# Reading a nanobody interface, one mutant at a time

The target, a helix-turn-helix transcriptional regulator from the Bacillus cereus group: MNLLDINILRLPLNKQLVIKRLLSEDSQTFVAEKLNTSQNTISLFESGKAGIPDKSYAELIRYLYSDGTGESDAK

The starting nanobody: QVQLQESGGGLVQAGGSLRLSCAKSGRTDNILTTGWFRQAPGKEREFVAAIIEAVDVTNYADSVKGRFTILRDKGMNTAYLQMNSLEPEDTAVYYCAALAIIPGQGRVETFWGQGTQVTVSS

Here is the predicted structure of the unmutated complex.
């Protein structure tokens, strides 16, 4: 997906999450529930101040790529 | 819907600088990406620079990299294009563009300003 000639699939996952969440019109709280973590954790992850728990990683990948709008290599 | 108004164009000598402004009005809370394009006479509109607002990620056309900088004022719904070391080849109508999220549709739409003329004399 290109956003005015910017390829989002080359961005770090935290920035891809911000973009996908905004495109989906989802709140940080909704994403936290989907990823089995807290809203504060999502906020810190999106701002680049912390990682997400290892147990949430699979759900992050599903959230980002399950509908194909942000298709990328499996990571 | 967002409305975009460019300003700051004009006549400048080669080697000079100019700052374009893009004021956004109307609905602005759904803007994902802001950018600048230009169109010289007899050419197709070409990409110049863009920023993804929420993550502060930028991209520039190779022809302007190092000379042009896209900037924004977070509190003013205004984007800028700082153009330094201008060359006659930069002469064009410059357009502001905004990529907005269309509510409830999972898609985006691009909105354009009317353009501002930049003329660089040798």
């Amino acid at each position: 997906m290109n956003l005015l000639d910017i390829n989002i699939l080359r961005l770090p996952l935290n920035k891809q999450l911000v973009i996908k969440r905004l495109l989906s019109e989802d709140s940080q709280t909704f994403v936290a529930e989907k990823l089995n973590t807290s809203q504060n954790t999502i906020s810190l992850f999106e701002s680049g101040k912390a990682g997400i728990p290892d147990k949430s990683y699979a759900e992050l990948i599903r959230y980002l790529y399950s509908d194909g709008t942000g298709e990328s290599d499996a990571k | 819907q967002v409305q975009l108004q460019e300003s700051g164009g004009g006549l400048v000598q080669a080697g000079g600088s100019l700052r374009l402004s893009c004021a956004k009005s109307g609905r602005t809370d759904n803007i994902l990406t802001t950018g600048w394009f230009r169109q010289a006479p007899g050419k197709e509109r070409e990409f110049v620079a863009a920023i993804i607002e929420a993550v502060d990620v930028t991209n520039y056309a190779d022809s302007v990299k190092g000379r042009f900088t896209i900037l924004r004022d977070k509190g003013m719904n205004t984007a800028y294009l700082q153009m330094n070391s201008l060359e006659p080849e930069d002469t064009a109508v410059y357009y502001c563009a905004a990529l907005a999220i269309i509510p409830g549709q999972g898609r985006v739409e691009t909105f354009w300003g009317q353009g501002t003329q930049v003329t660089v004399s040798s």

The site is largely hydrophobic, combining the target's N-terminal loop, around Leu3, Leu4 and Ile6, with a helix bearing Lys15, Val18, Ile19, Leu22 and Leu23. The nanobody meets it with its three binding loops (CDR1, CDR2 and CDR3) and framework residues Phe37 and Phe47. Numbering runs sequentially along each chain and follows no antibody scheme.

Every structure here, like every gain, loss or lack of change, is computed rather than measured. Each mutant is made from and compared with the reference, the best nanobody so far.

## 1. Val108Thr

What does Val108Thr, which swaps a methyl for a hydroxyl in CDR3, do to the starting design? It is predicted to stabilize the complex, and the mutant becomes the reference. Valine and threonine both just graze the target's Leu23, so contacts do not explain the gain. A polar group may simply suit this peripheral position.

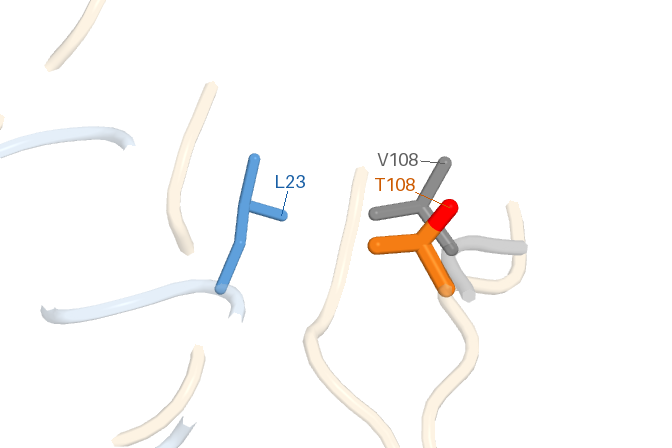
Val108Thr beside the target's Leu23, with the old side chain in gray, the new one in orange and the target in blue. Throughout, dashed lines are the polar contacts of just the one model drawn; the discussion ignores those that don't recur across predictions.

## 2. Ala50Arg and Leu99Met

How does Ala50Arg in CDR2 fare together with Leu99Met in CDR3? By the model, this mutant is less likely to bind, and it is set aside. Ala50 has no steady contact in the current reference, whereas arginine reaches the target's Met1 and hydrogen-bonds to its Asn2 backbone. Methionine, like leucine, rests against the target's Leu3 and Leu4. Added contacts do not guarantee a gain, and either substitution could be responsible.

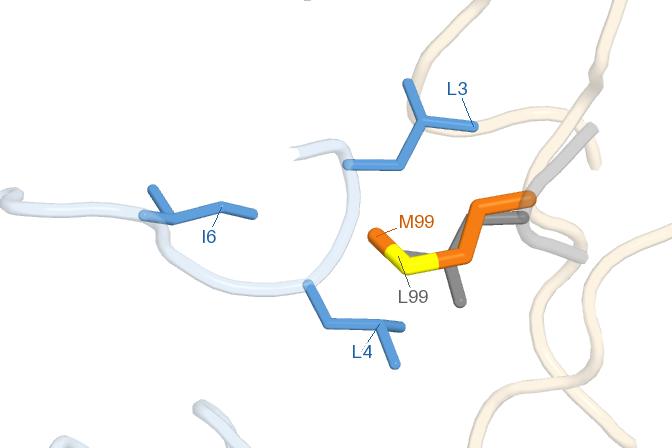
Leu99Met with the target's Leu3, Leu4 and Ile6.

## 3. Ile52Gly

What happens with Ile52Gly in CDR2? It is predicted to destabilize the complex greatly, so isoleucine stays. Ile52 lies against the target's Ile6 and Ile19, bridging loop and helix, and with glycine the nanobody cannot be placed with confidence. The branched hydrocarbon probably fills a hydrophobic space that glycine leaves empty.

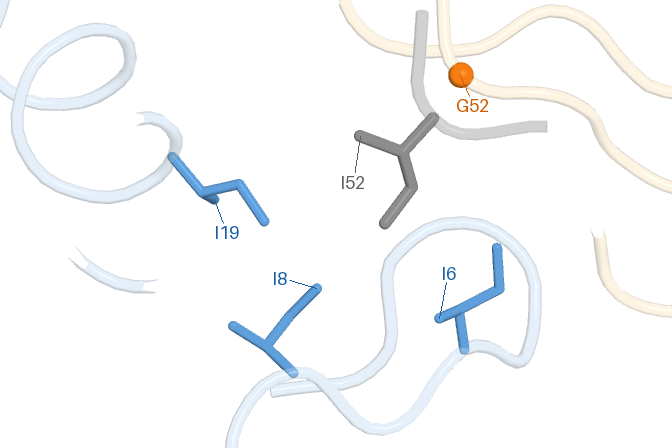
Ile52Gly, laid onto the reference's pose, with the target's Ile6, Ile8 and Ile19.

## 4. Leu99Asp

How does the interface respond to Leu99Asp in CDR3? The mutant is more likely to bind, by the model, and takes over as the reference. Aspartate keeps leucine's contacts with the target's Leu3 and Leu4 and adds a hydrogen bond to the Leu4 backbone. Loops often leave backbone NH groups available to a carboxylate, which may explain how a charge fits among leucines.

Elsewhere, nanobody Ala50, Val57 and Ala97 gain contact with the target's Ile6, Lys15 and Leu4 respectively, while nanobody Val55 and Ile101 part from the target's Ile19 and Glu25.

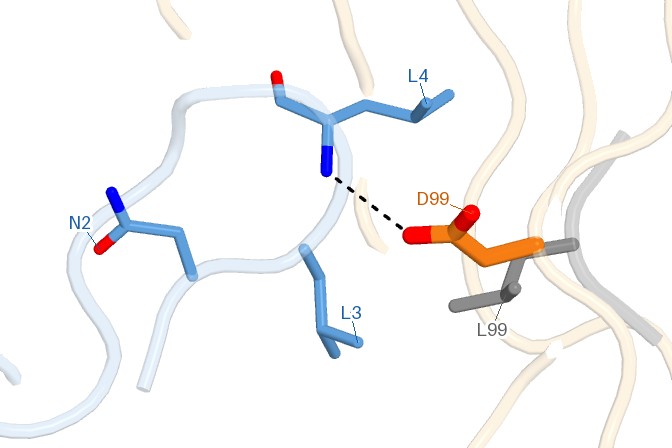
Leu99Asp with the target's Asn2, Leu3 and Leu4.

## 5. Gly106Lys

What comes of giving CDR3 a long, charged side chain through Gly106Lys? Predicted stability is about the same, and the reference is unchanged. Glycine only brushes the target's Leu23, while lysine lies along its Ser24. Neither this nor a hydrogen bond gained between nanobody Asn59 and the target's Asp5 backbone brings a clear benefit.

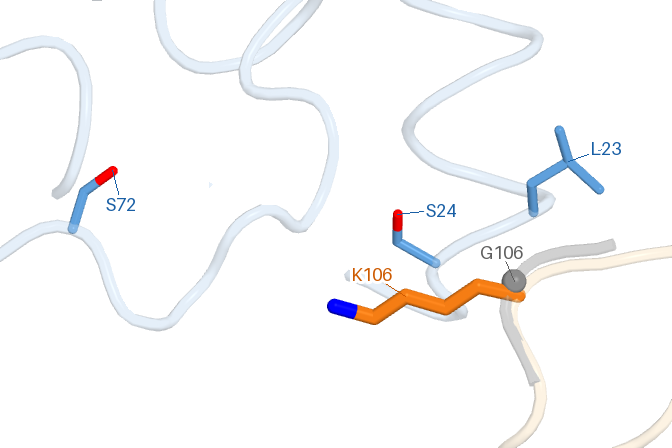
Gly106Lys with the target's Leu23, Ser24 and Ser72.

## 6. Leu32Ser and Ala98Leu

What if Leu32Ser in CDR1 accompanies Ala98Leu in CDR3? The model makes this mutant far less likely to bind, and neither substitution is kept. Leu32 nestles among the target's Leu3, Leu22 and Leu23, where serine holds no steady contact. Ala98 skims the target's Leu4, and its replacement finds no lasting partner. Losing the leucine cluster is a plausible cause, though the pair does not isolate it.

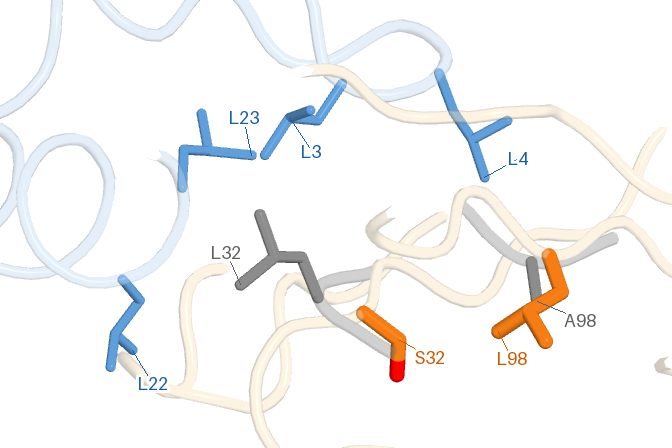
Leu32Ser and Ala98Leu with the target's Leu3, Leu4, Leu22 and Leu23.

## 7. Asp99Leu and Glu109Tyr

Where do Asp99Leu and Glu109Tyr, both in CDR3, take the design? Together they are predicted to destabilize the complex strongly, so the reference stands. Leu99 still touches the target's Leu3 and Leu4, but its side chain cannot hydrogen-bond to their backbone. Position 109 has no steady target contact before or after. Suspicion falls on the missing bond, although tyrosine could act indirectly.

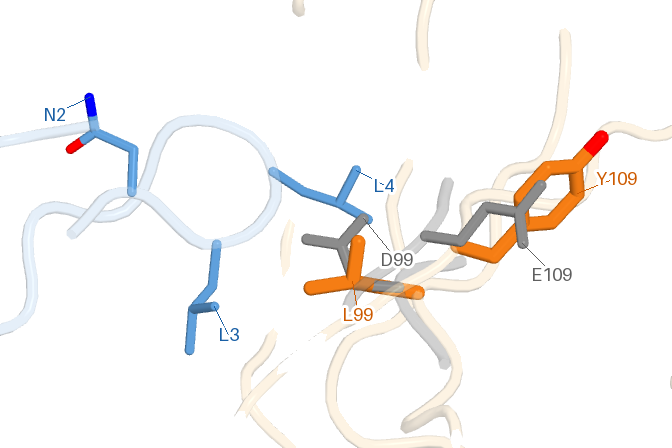
Asp99Leu and Glu109Tyr with the target's Asn2, Leu3 and Leu4.

## 8. Ile102Val

Does trimming a carbon from CDR3 with Ile102Val matter? By the model, the mutant is about as likely to bind as the reference, which is retained. Either side chain makes only glancing contact with the target's Glu25, so the extra carbon probably does little at the interface.

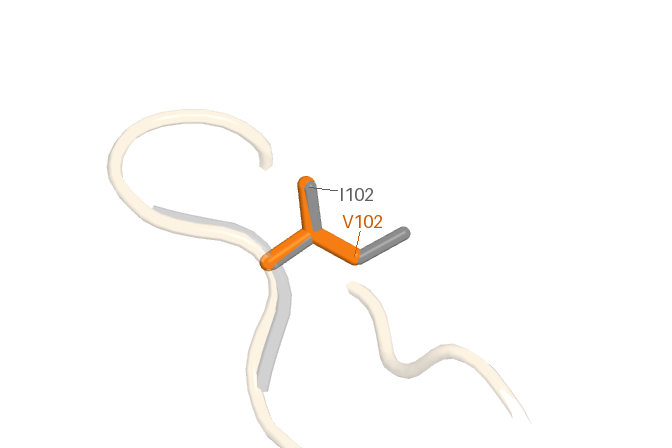
Ile102Val, with no target residue close enough to be drawn.

## 9. Thr33Leu

What is the effect of Thr33Leu in CDR1? A large destabilization is predicted, and the mutant is dropped. Threonine meets the target's Leu3 and Leu4, but leucine keeps only Leu3. The pose shifts, separating nanobody Leu32 from the target's Leu3 and Leu22, and nanobody Phe37 from the target's Leu4. Leucine seems too bulky here, however well its chemistry matches the surroundings.

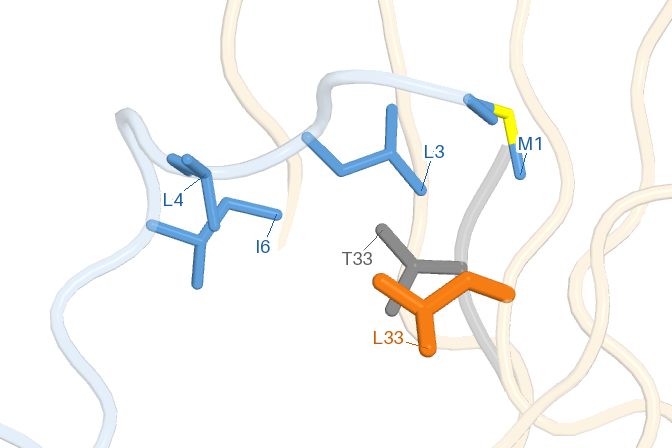
Thr33Leu with the target's Met1, Leu3, Leu4 and Ile6.

## 10. Asp99Trp

How does an aromatic side chain fare in CDR3, as Asp99Trp? It leaves the nanobody much less likely to bind, by the model, and aspartate stays. Tryptophan leans on the target's Asn2 and Leu3, giving up both the packing and the backbone hydrogen bond at Leu4. Its large ring apparently cannot stand in for a compact hydrogen-bond acceptor.

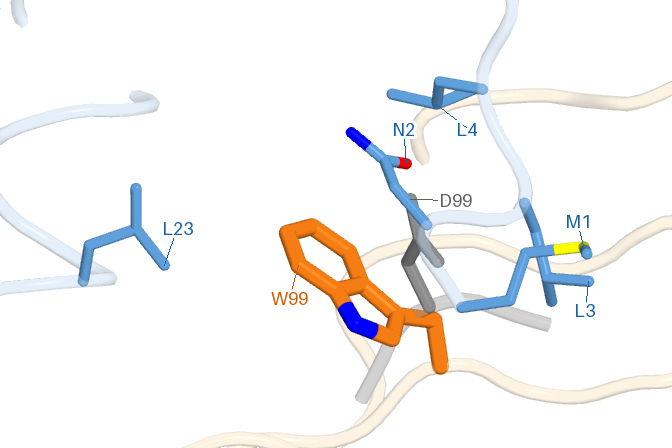
Asp99Trp with the target's Met1, Asn2, Leu3, Leu4 and Leu23.

## 11. Thr33Ser and Gly106Lys

What follows when Thr33Ser in CDR1 is paired with Gly106Lys in CDR3? The pair is predicted to stabilize the complex, and both enter the reference. Serine keeps threonine's contact with the target's Leu4 but releases Leu3, while lysine again reaches the target's Ser24. The nanobody also gains hydrogen bonds from its Val55 backbone to the target's Lys15, and from its Asn59 to the target's Asp5 backbone.

Because Gly106Lys alone changes little, the gain points to serine, by itself or in concert with lysine. A smaller residue at 33 may let the partners settle together better.

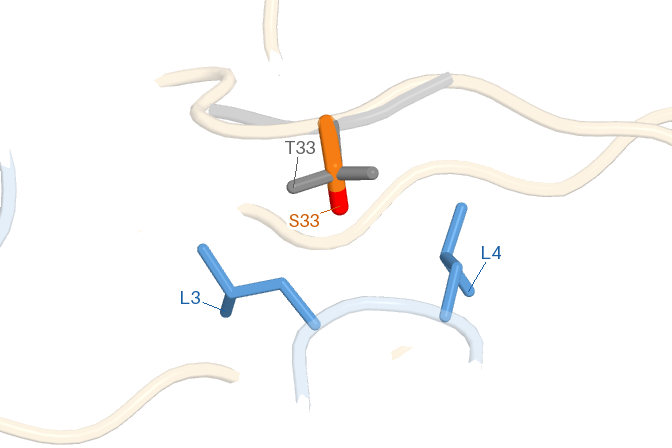
Thr33Ser with the target's Leu3 and Leu4.

## 12. Val55Glu

What does Val55Glu do in CDR2? It is predicted to destabilize the complex severely, so valine remains. Valine covers Lys15, Val18 and Ile19 on the target's helix, and its backbone hydrogen-bonds to Lys15. Glutamate touches only that lysine, forming a salt bridge. The charge pair seems a poor trade for the hydrophobic packing and backbone bond, perhaps because water competes well for surface charges.

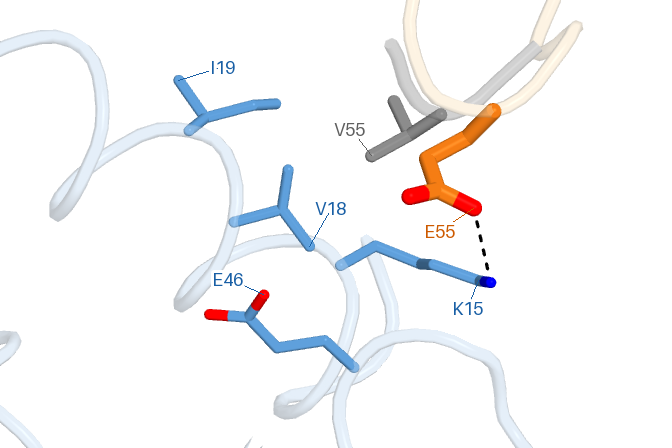
Val55Glu with the target's Lys15, Val18, Ile19 and Glu46.

## 13. Ser33Arg

How does CDR1 take Ser33Arg? Binding becomes far less likely, by the model, and serine is kept. Arginine still contacts the target's Leu4, but nanobody Leu32 loses the target's Leu3 and Leu22, and nanobody Phe37 slides from the target's Leu4 to Leu3. A new hydrogen bond from nanobody Thr110 to the target's Met1 backbone does not compensate. As with leucine, bulk at 33 appears to disturb the neighbors.

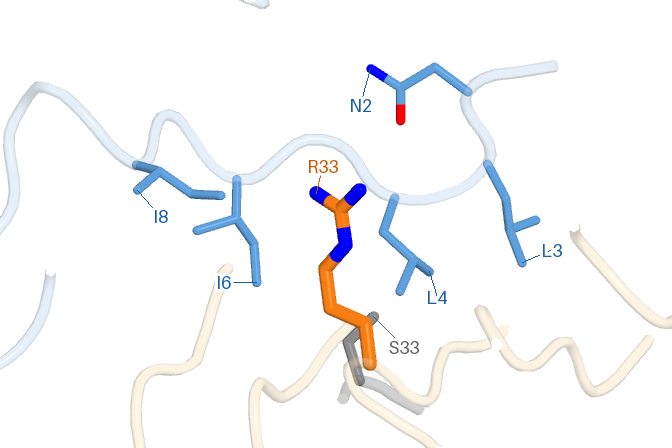
Ser33Arg with the target's Asn2, Leu3, Leu4, Ile6 and Ile8.

## 14. Gly104Glu and Arg107Gln

What if Gly104Glu and Arg107Gln shift the charge of CDR3? The prediction is a much less stable complex, and the reference holds. The Gly104 backbone hydrogen-bonds to the target's Glu25, which glutamate merely grazes, and glutamine loses arginine's faint contact with the target's Leu23. Nanobody Asp99 also loses its bond to the target's Leu4. Repulsion between the glutamates may contribute, but the substitutions are not tested separately.

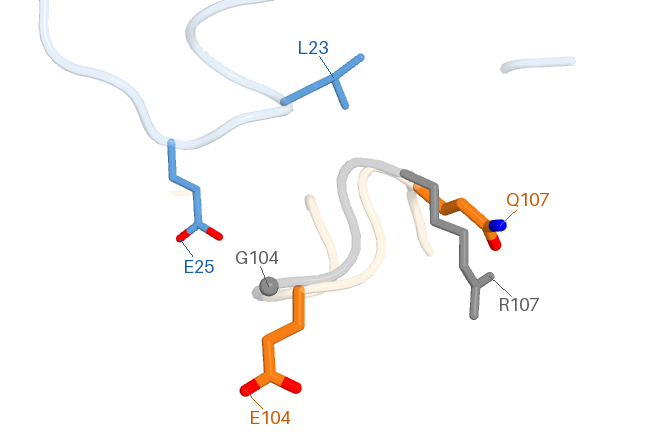
Gly104Glu and Arg107Gln with the target's Leu23 and Glu25.

## 15. Ile101Leu and Gly104Leu

How do Ile101Leu and Gly104Leu work out in CDR3? They are predicted to destabilize the complex and are not carried forward. Residue 101 still lies against the target's Leu23 and Glu25, and the backbone bond from 104 to Glu25 survives. Farther off, nanobody Phe37 and Ala97 lose the target's Leu4, suggesting that one or both substitutions alter how the nanobody sits.

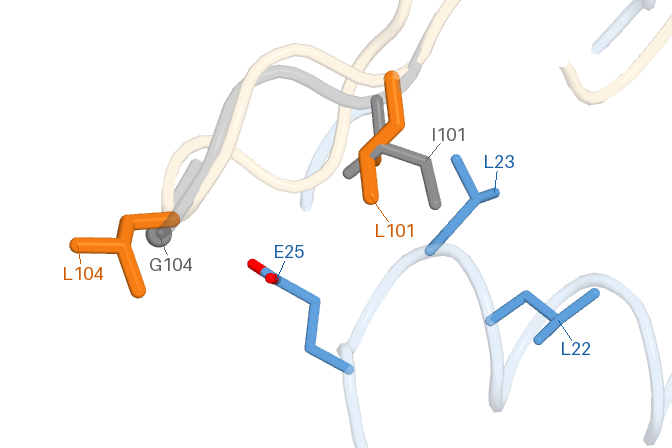
Ile101Leu and Gly104Leu with the target's Leu22, Leu23 and Glu25.

## 16. Gly35Glu and Arg107Tyr

What results from Gly35Glu in CDR1 with Arg107Tyr in CDR3? By the model, the mutant is far less likely to bind, and it is discarded. Gly35 and Arg107 lightly touch the target's Leu4 and Leu23 respectively, but the mutant has no reliable pose to compare. Glutamate might crowd the target's Leu4 with a charged group, though tyrosine cannot be ruled out.

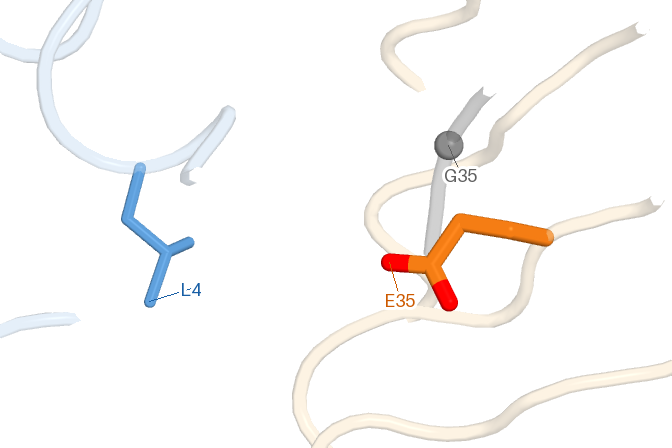
Gly35Glu with the target's Leu4.

## 17. Ile102His and Thr108Ala

What do Ile102His and Thr108Ala bring to CDR3? They leave predicted stability roughly unchanged, so the reference stays. Histidine gives up a marginal contact with the target's Glu25, and alanine skims the target's Asn2, Leu4 and Leu23 where threonine skims Leu3 and Leu23. The pose shifts, with nanobody Leu32 and Phe37 changing partners on the target's loop and nanobody Phe47 leaving the target's Asp5. These gains and losses may cancel.

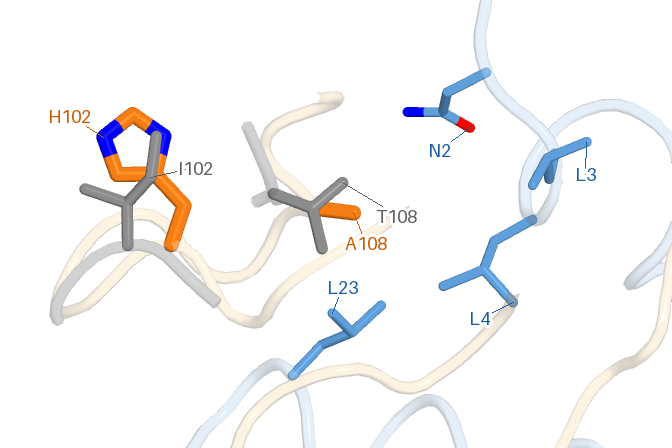
Ile102His and Thr108Ala with the target's Asn2, Leu3, Leu4 and Leu23.

## 18. Ile102Met

And Ile102Met, at the same CDR3 position? This mutant is less likely to bind, by the model, and isoleucine is retained. Both residues scarcely reach the target's Glu25, so local contacts offer no explanation. Elsewhere, nanobody Leu32 loses the target's Leu3 and Leu22, and nanobody Ser33 loses the target's Leu4. That may outweigh the contacts gained by nanobody Phe37, Ala50 and Ile52.

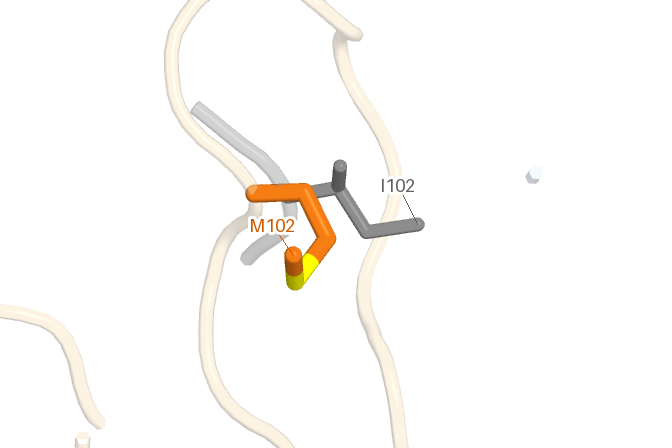
Ile102Met, with no target residue near enough to be drawn.

## 19. Asp99Leu

What does Asp99Leu do in CDR3 on its own? It is predicted to destabilize the complex greatly, and aspartate stays. Leucine preserves contact with the target's Leu3 and Leu4, but the backbone hydrogen bond disappears, and nanobody Ala97 parts from Leu4. This isolates position 99 and supports the inference that the bond is what makes aspartate valuable.

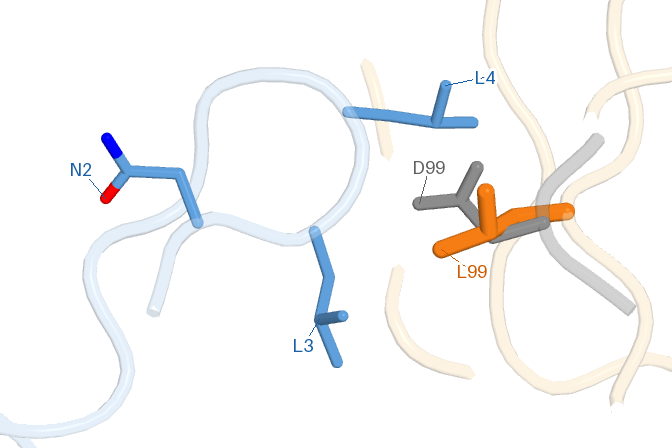
Asp99Leu with the target's Asn2, Leu3 and Leu4.

## What the target wants from a binder

The best design is mutant 11, which carries Thr33Ser, Leu99Asp, Gly106Lys and Val108Thr. By the model, it is far more likely to bind than the starting nanobody, and its interface is predicted with confidence.

Its sequence: QVQLQESGGGLVQAGGSLRLSCAKSGRTDNILSTGWFRQAPGKEREFVAAIIEAVDVTNYADSVKGRFTILRDKGMNTAYLQMNSLEPEDTAVYYCAADAIIPGQKRTETFWGQGTQVTVSS

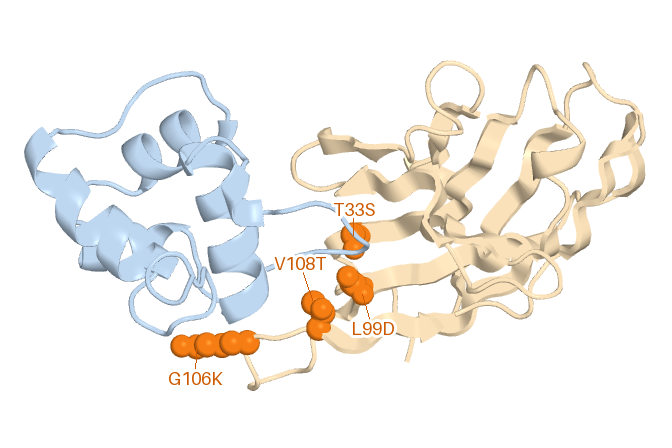
The whole final complex, with the target in pale blue, the nanobody in pale orange and the side chains that differ from the start as orange spheres.

The predictions favor hydrophobic side chains spanning the target's loop and helix. Nanobody Leu32 sits among the target's Leu3, Leu22 and Leu23, nanobody Ile52 against the target's Leu3, Ile6 and Ile19, and nanobody Val55 over the target's Val18 and Ile19. Framework Phe37 adds cover for the target's Leu4.

They also favor hydrogen bonds involving backbone atoms. The best supported runs from nanobody Asp99 to the target's Leu4, where aspartate outperforms leucine and tryptophan. The nanobody's Asn59, Val55 and Gly104 supply others, to the target's Asp5, Lys15 and Glu25. Nanobody position 33 does best small, with serine preferred when Lys106 is present, and threonine is favored over valine at 108. Position 102 accepts valine, though methionine fares worse.

The predictions argue against bulk at 33, glycine at 52 and glutamate at 55, even with the salt bridge it offers. Paired substitutions suggest, less firmly, avoiding serine at 32 and glutamate in place of Gly35 or Gly104. Above all, they favor keeping the nanobody closely fitted around the target's Leu3 and Leu4 while preserving its hydrophobic contact with the helix.